# Reading a Nanobody Interface, One Trial at a Time

The target is inositol monophosphatase from Bartonella washoeensis, possibly one domain of it. The binder is a nanobody, and residues are numbered sequentially along each chain.

Target sequence: MIENNKKKQYLHLVFGGELKNLNSNQFRNPDDLDVVGIFADYQSAHEAWQAKAQSSVDNALQRYYIVDLHQFLDPETGDAE

Starting binder sequence: EVQLVESGGGLVQPGGSLRLSCAASGSLSNILLMAWYRQAPGKGRELVAGIFLKVLPEYADSVKGRFTISRDNAKNTLYLQMNSLRPEDTAVYYCAFTEFDPGSPGTEKYWGQGTLVTVSS

Structures and outcomes alike are computed, not measured, so read every binding effect as a prediction.

## Trial 1: P105Q and E108I

Problem: The starting design is the current lead. In its CDR3, Pro105 packs against target Tyr65, while Glu108 has no steady target contact. What happens when they become Gln and Ile?

Solution: The pair is predicted to bind more tightly and becomes the current lead. Gln105 keeps Tyr65, and Ile108 still touches nothing steadily. Nearby, binder Leu53 gains target Phe15 and Leu56 gains Val35. Losing a negative charge may help, but the contacts don't show which substitution matters.

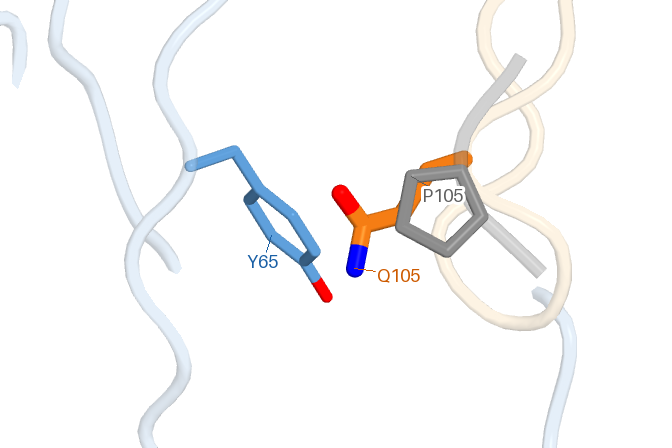
P105Q beside target Tyr65, with the old side chain gray, the new one orange and the target's residues blue. Here and below, any dashes link polar atoms that lie close in one sampled model; the description keeps to bonds found in a majority of the models.

## Trial 2: L56I and E58D

Problem: Both positions are in CDR2. Leu56 packs on target Val35 and Ile38, and Glu58 only grazes Ile38. Each substitution is conservative. Does either property, shape or length, matter here?

Solution: Predicted binding is essentially unchanged, so the current lead stays. Ile56 keeps Ile38 but not Val35, and Asp58 lightly meets Leu73. Pro102 also loses its backbone hydrogen bond to Tyr65. Swapping like for like probably leaves the chemistry much as it was.

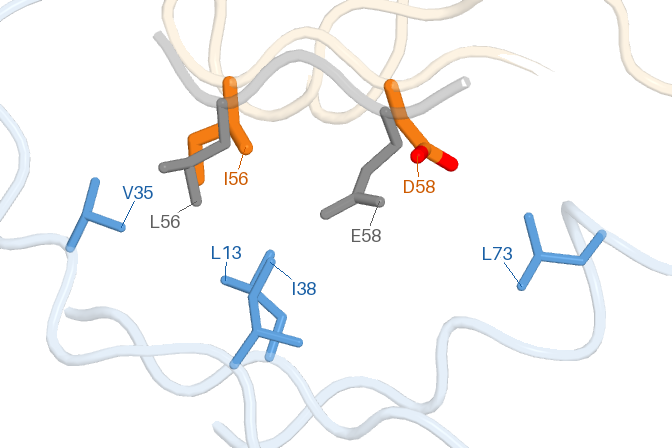
L56I and E58D near target Leu13, Val35, Ile38 and Leu73.

## Trial 3: F100L and Q105A

Problem: In CDR3, Phe100 sits among target Phe15, Phe27, Tyr65 and Val67, and Gln105 packs on Tyr65. Can smaller nonpolar side chains do these jobs?

Solution: This is a far poorer predicted binder, and the current lead stands. The model gives no reliable placement, so new contacts can't be read. Leu lacks the aromatic ring and Ala is short, so lost packing is a reasonable inference for the pair.

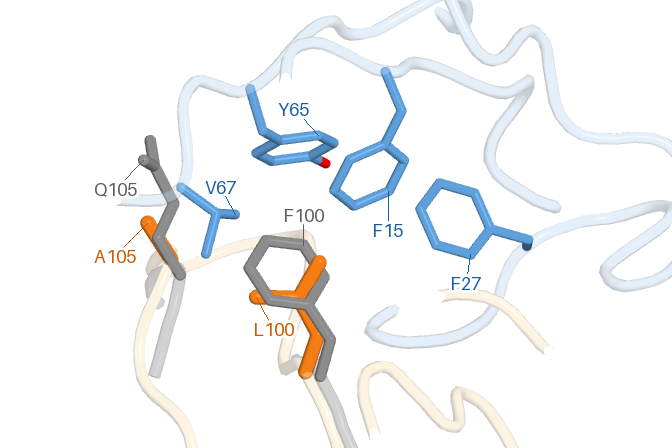
F100L and Q105A near target Phe15, Phe27, Tyr65 and Val67.

## Trial 4: L33Y and P102G

Problem: Leu33 in CDR1 packs on target Phe72. Pro102 in CDR3 touches Leu19, Asn25, Gln26, Phe27 and Tyr65, and its backbone hydrogen-bonds to Tyr65. What if the first becomes Tyr and the second Gly?

Solution: The result is expected to be a weaker binder, and the current lead remains. Tyr33 still packs on Phe72, but Gly102 merely brushes Asn25, and Gln105 loses Tyr65. New hydrogen bonds from Asp101 and Ser104 don't make up the difference. Gly has no side chain to fill the space, a likely part of the loss.

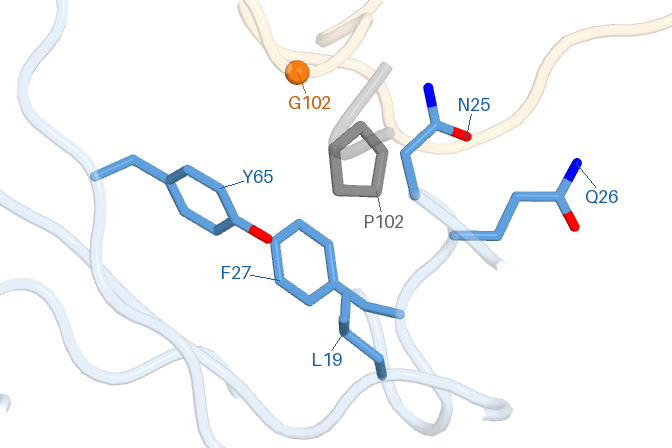
P102G near target Leu19, Asn25, Gln26, Phe27 and Tyr65.

## Trial 5: L32Y and T107Y

Problem: Leu32 in CDR1 packs on target Phe72, which Thr107 in CDR3 touches only lightly. Would two larger aromatic side chains get more from this area?

Solution: A predicted loss, so neither substitution is carried forward. Tyr107 does pack on Gln71, Phe72 and Thr77, but Tyr32 now just grazes Phe72. The pose moves, and binder Asn30 loses its hydrogen bonds to the backbone of Asn25 and Phe27. The added bulk may force that shift.

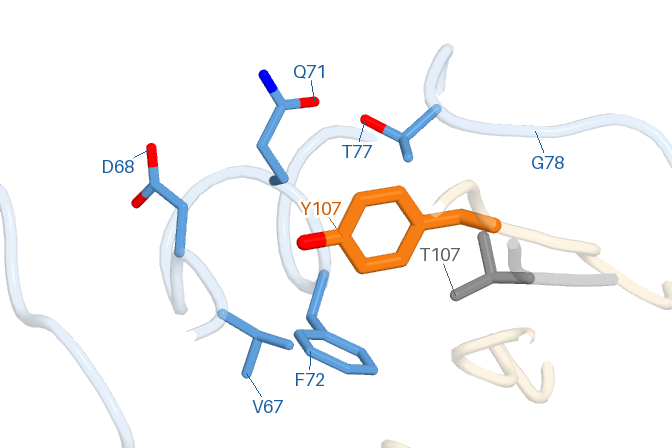
T107Y near target Val67, Asp68, Gln71, Phe72, Thr77 and Gly78.

## Trial 6: F52R and F100R

Problem: Phe52 in CDR2 packs on target Leu69, Phe72 and Leu73. Phe100 in CDR3 lies against Phe15, Phe27, Tyr65 and Val67. Both become Arg, which is long and positively charged. Is the reach worth the charge?

Solution: The double variant is predicted to bind much more weakly, leaving the current lead in place. Its modelled pose is too uncertain to list contacts. Placing charge among nonpolar and aromatic neighbors is a likely cause.

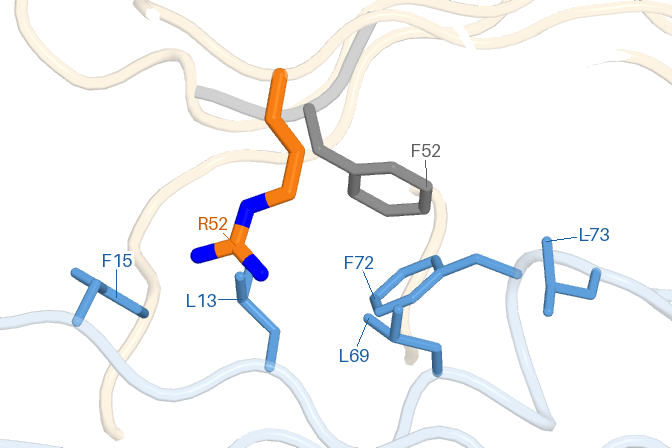
F52R, laid onto the earlier design's pose, near target Leu13, Phe15, Leu69, Phe72 and Leu73.

## Trial 7: L33I and P102I

Problem: Binder Leu33 again starts on target Phe72, and Pro102 on its five neighbors from Leu19 to Tyr65. Ile is nonpolar at both sites. Is that enough?

Solution: Inferior by the score, though not drastically; the current lead holds. Ile33 keeps Phe72 and Ile102 keeps all five neighbors, but its backbone hydrogen bond moves from Tyr65 to Asn25. The pose shifts, and Leu56 loses Val35 and Ile38. Ile may simply not replace Pro's compact, rigid shape.

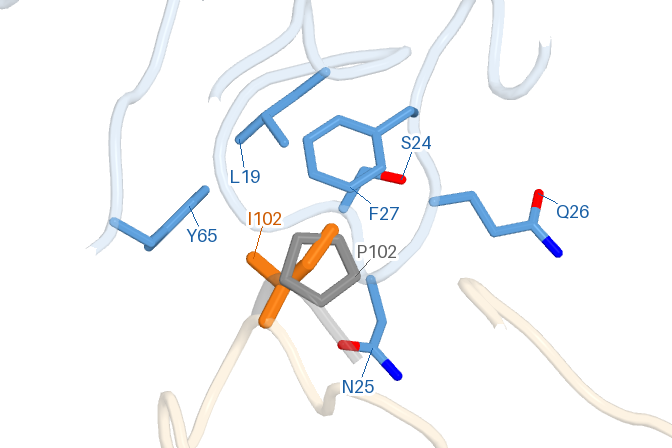
P102I near target Leu19, Ser24, Asn25, Gln26, Phe27 and Tyr65.

## Trial 8: L53V and F100E

Problem: Leu53 in CDR2 packs on target Leu13, Phe15 and Val35, and Phe100 keeps its aromatic surroundings. One substitution trims a nonpolar side chain; the other brings in a negative charge. What should we expect?

Solution: A large predicted loss, and the current lead is untouched. No trustworthy pose emerges, so the two effects can't be separated. Glu's charge is poorly suited to the nonpolar surroundings of Phe100, which probably contributes.

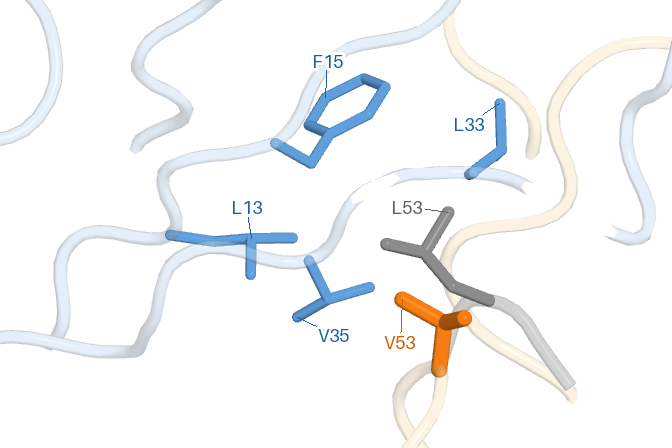
L53V near target Leu13, Phe15, Leu33 and Val35.

## Trial 9: T98V and G103L

Problem: In CDR3, Thr98 packs on target Phe72, while Gly103 barely meets Ser24 and Asn25. Val is less polar than Thr, and Leu gives position 103 a side chain. Does the interface gain?

Solution: The pair is a better predicted binder and becomes the current lead. Val98 holds Phe72, and Leu103 now packs on Asn23, Ser24 and Asn25, although Tyr37 loses Pro75. Extra contact area at position 103 is a plausible reason, but the substitutions aren't tested separately.

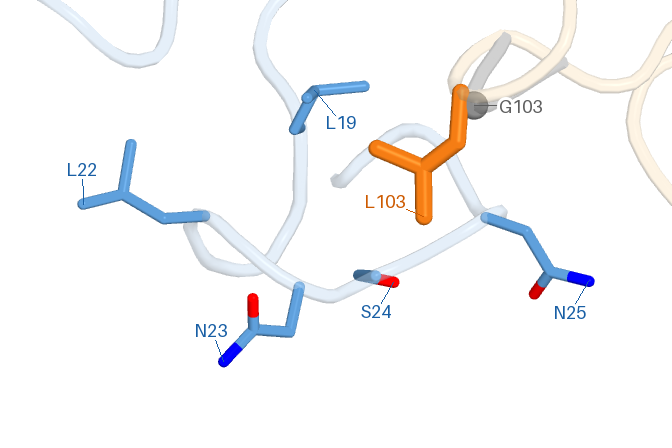
G103L near target Leu19, Leu22, Asn23, Ser24 and Asn25.

## Trial 10: S29Q and F52K

Problem: Ser29 in CDR1 lightly touches target Gln26. Phe52 in CDR2 packs on Leu69, Phe72 and Leu73. The replacements are Gln and Lys. Can better contact at one site pay for a charge at the other?

Solution: It is expected to be a far weaker binder, so the current lead stays. Gln29 does pack on Gln26, but Lys52 only skims Ile38, the pose shifts, and Lys54 loses its salt bridge with Asp31. A charged side chain likely fits poorly in position 52's nonpolar setting.

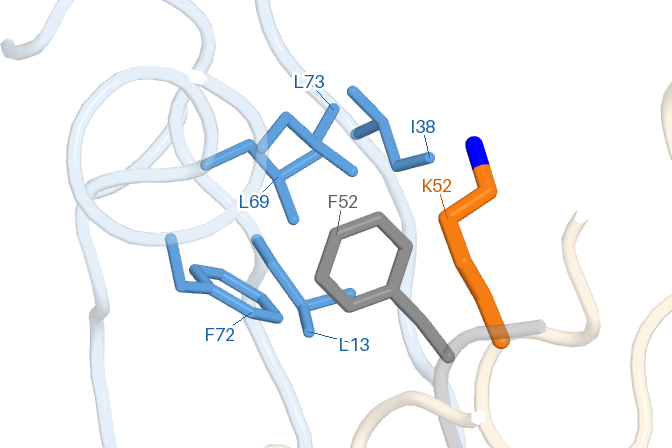
F52K near target Leu13, Ile38, Leu69, Phe72 and Leu73.

## Trial 11: L103F and Q105S

Problem: Leu103 packs on target Asn23, Ser24 and Asn25, and Gln105 on Tyr65. What do a larger ring and a shorter polar group do to this stretch of CDR3?

Solution: The score drops sharply, and the current lead remains. Phe103 keeps only Asn25, Ser105 merely grazes Tyr65, and Pro102 stops packing on Tyr65. Ser is probably too short to do Gln's work, but the L103F contribution can't be separated.

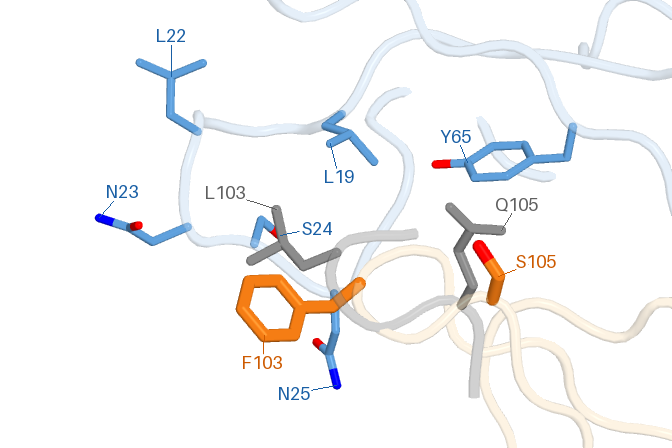
L103F and Q105S near target Leu19, Leu22, Asn23, Ser24, Asn25 and Tyr65.

## Trial 12: E58M and D101N

Problem: Glu58 in CDR2 now has no steady target contact, and Asp101 in CDR3 lightly touches Asn25. Both substitutions remove a negative charge. Does that matter at the edge of the interface?

Solution: A predicted gain, making this variant the current lead. Met58 makes light contact with Leu11, Ile38, Leu69 and Leu73, while Asn101 still only touches Asn25. The backbones of Arg45 and target Glu76 also form a hydrogen bond. A nonpolar side chain probably suits position 58's neighbors better than a charged one.

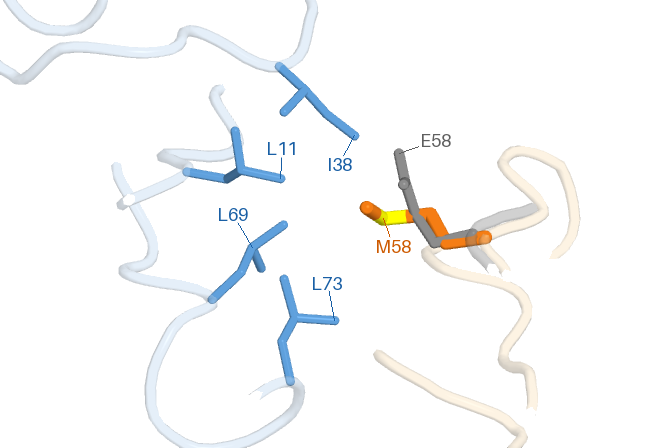
E58M near target Leu11, Ile38, Leu69 and Leu73.

## Trial 13: S29P and K54H

Problem: Ser29 packs on target Gln26, and Lys54 in CDR2 forms a salt bridge with Asp31. Could Pro and His stand in?

Solution: Predicted binding is much weaker, and the current lead stands. Pro29 still packs on Gln26, but His54 only brushes Pro30 and Asp31. His usually carries less positive charge than Lys, so the missing salt bridge is a likely factor.

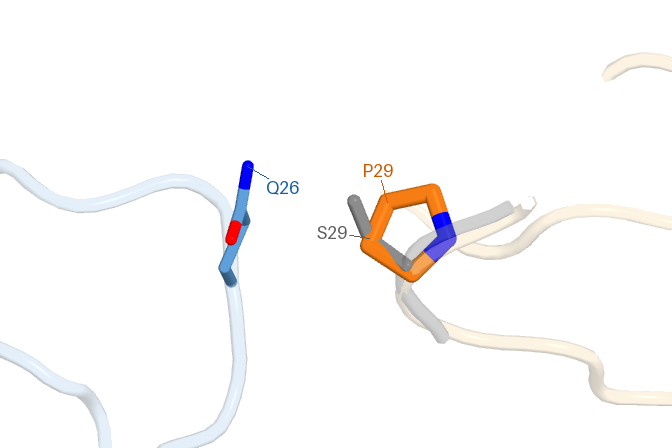
S29P near target Gln26.

## Trial 14: S29P and F52Y

Problem: S29P returns, now paired with Tyr in place of Phe52, which packs on target Leu69, Phe72 and Leu73. How much does one added hydroxyl change?

Solution: Very little: the variant scores level with the current lead, which stays. Tyr52 keeps Leu69 and Phe72 but loses Leu73, and Pro29 only grazes Gln26. Tyr keeps the aromatic ring, which may be why it is tolerated. The result also hints, without proving it, that K54H does more harm than S29P in the previous trial.

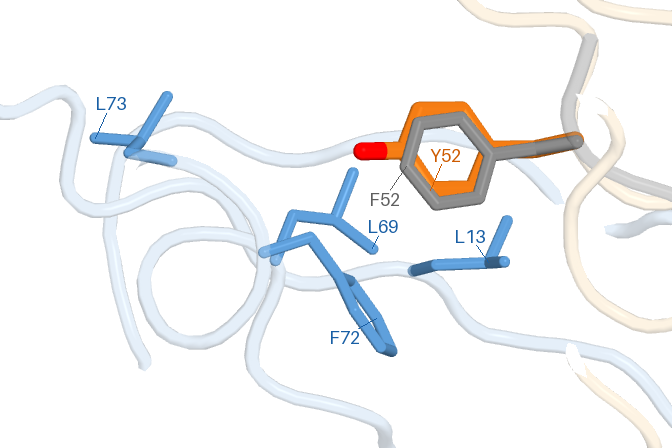
F52Y near target Leu13, Leu69, Phe72 and Leu73.

## Trial 15: F52I and P102F

Problem: Phe52 becomes a nonaromatic Ile, while Pro102, with its five packing partners and backbone hydrogen bond to target Tyr65, becomes a bulky Phe. Is nonpolar character sufficient?

Solution: By the score it is far inferior, and the current lead holds. Ile52 retains just Leu69; Phe102 loses Gln26 and the hydrogen bond to Tyr65, and the pose shifts. Ile's smaller, ringless side chain probably covers less of the target.

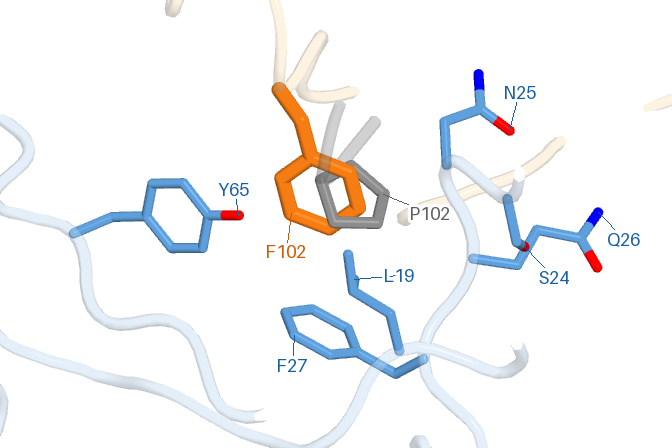
P102F near target Leu19, Ser24, Asn25, Gln26, Phe27 and Tyr65.

## Trial 16: L53I and P102L

Problem: Leu53 packs on target Leu13, Phe15 and Val35, and Pro102 is as before. Ile and Leu keep both sites nonpolar. Does shape alone change the result?

Solution: This too is a much poorer predicted binder, so the current lead remains. Ile53 loses Phe15. Leu102 loses Leu19, and its backbone hydrogen bond moves from Tyr65 to Asn25. Polarity barely changes, so side-chain shape is the likelier issue.

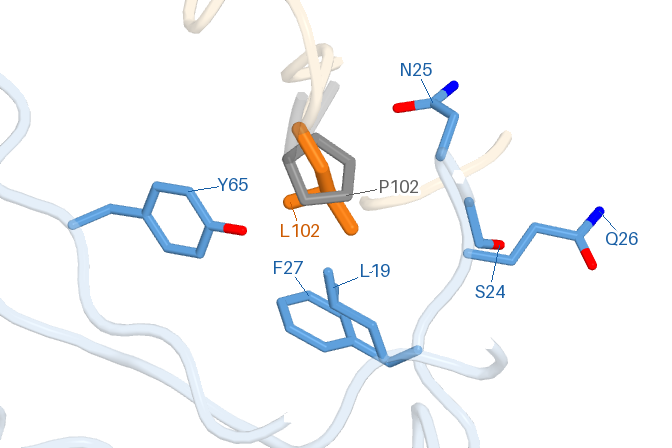
P102L near target Leu19, Ser24, Asn25, Gln26, Phe27 and Tyr65.

## Trial 17: L32I and L33F

Problem: These CDR1 neighbors both pack on target Phe72. One becomes a branched isomer, the other an aromatic. Will Phe72 welcome them?

Solution: The prediction is for far weaker binding, and the current lead stays. Yet Ile32 holds Phe72 and adds Phe15, and Phe33 holds Phe72 as well. Lys109 loses Phe72, but the contacts don't really explain so large a drop.

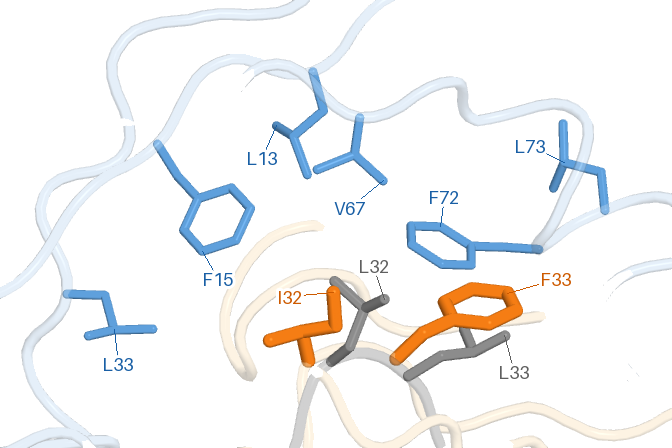
L32I and L33F near target Leu13, Phe15, Leu33, Val67, Phe72 and Leu73.

## Trial 18: L32Q and L53F

Problem: Leu32 packs on target Phe72, and Leu53 on Leu13, Phe15 and Val35. Now position 32 turns polar and position 53 aromatic. Which way does the balance tip?

Solution: Toward a weaker predicted binder, so the current lead is kept. Phe53 holds its partners and adds target Leu33, but Gln32 trades Phe72 for that same Leu33. The pose shifts, and Asn30 loses its hydrogen bond to Phe27's backbone. Polar Gln is probably a poor partner for Phe72.

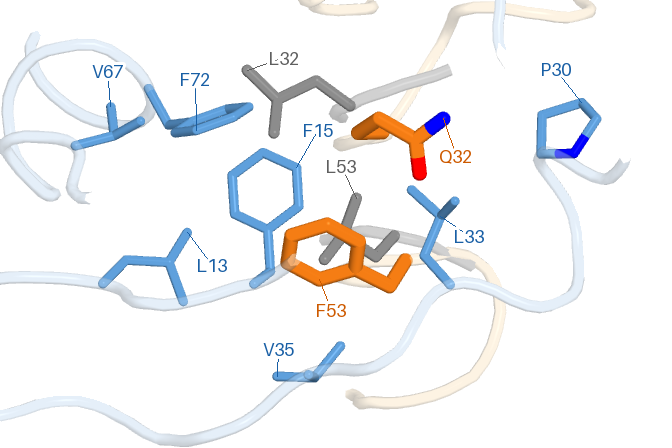
L53F and L32Q near target Leu13, Phe15, Pro30, Leu33, Val35, Val67 and Phe72.

## The overall best

The best design is the lead from trial 12, carrying P105Q, E108I, T98V, G103L, E58M and D101N. It is predicted to bind far more tightly than the start, with moderate confidence in its interface.

Final binder sequence: EVQLVESGGGLVQPGGSLRLSCAASGSLSNILLMAWYRQAPGKGRELVAGIFLKVLPMYADSVKGRFTISRDNAKNTLYLQMNSLRPEDTAVYYCAFVEFNPLSQGTIKYWGQGTLVTVSS

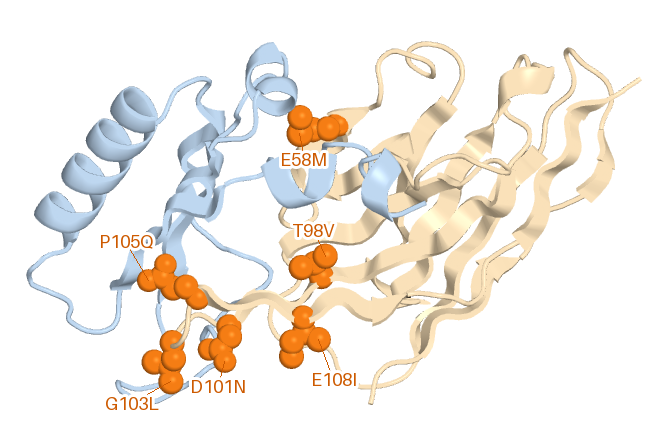
The whole final complex, with the target pale blue, the binder pale orange and the side chains that differ from the start as orange spheres.

## What this target wants from a binder

The predictions favor a nonpolar, partly aromatic binder surface. Position 100 favors Phe: Leu, Arg and Glu all accompany large losses. Position 52 favors an aromatic, with Tyr tolerated and Lys, Arg and Ile in much weaker variants. Leu is the safest choice at 32, 33 and 53, though every alternative there is tested alongside another substitution.

Pro102 is worth keeping, since Gly, Ile, Leu and Phe all appear in weaker variants. Its hydrogen bond to Tyr65 is a less certain explanation, because trial 2 loses it at no clear cost. At 105, Gln looks better than Ala or Ser; at 103, Leu looks better than Gly or Phe. Met58 adds light nonpolar contact, and Lys54 offers a positive charge to Asp31.

What to avoid is charge at positions 52 and 100, and the assumption that more bulk or more contacts means better binding. Most substitutions here come in pairs, so these preferences are best treated as hypotheses to test one at a time.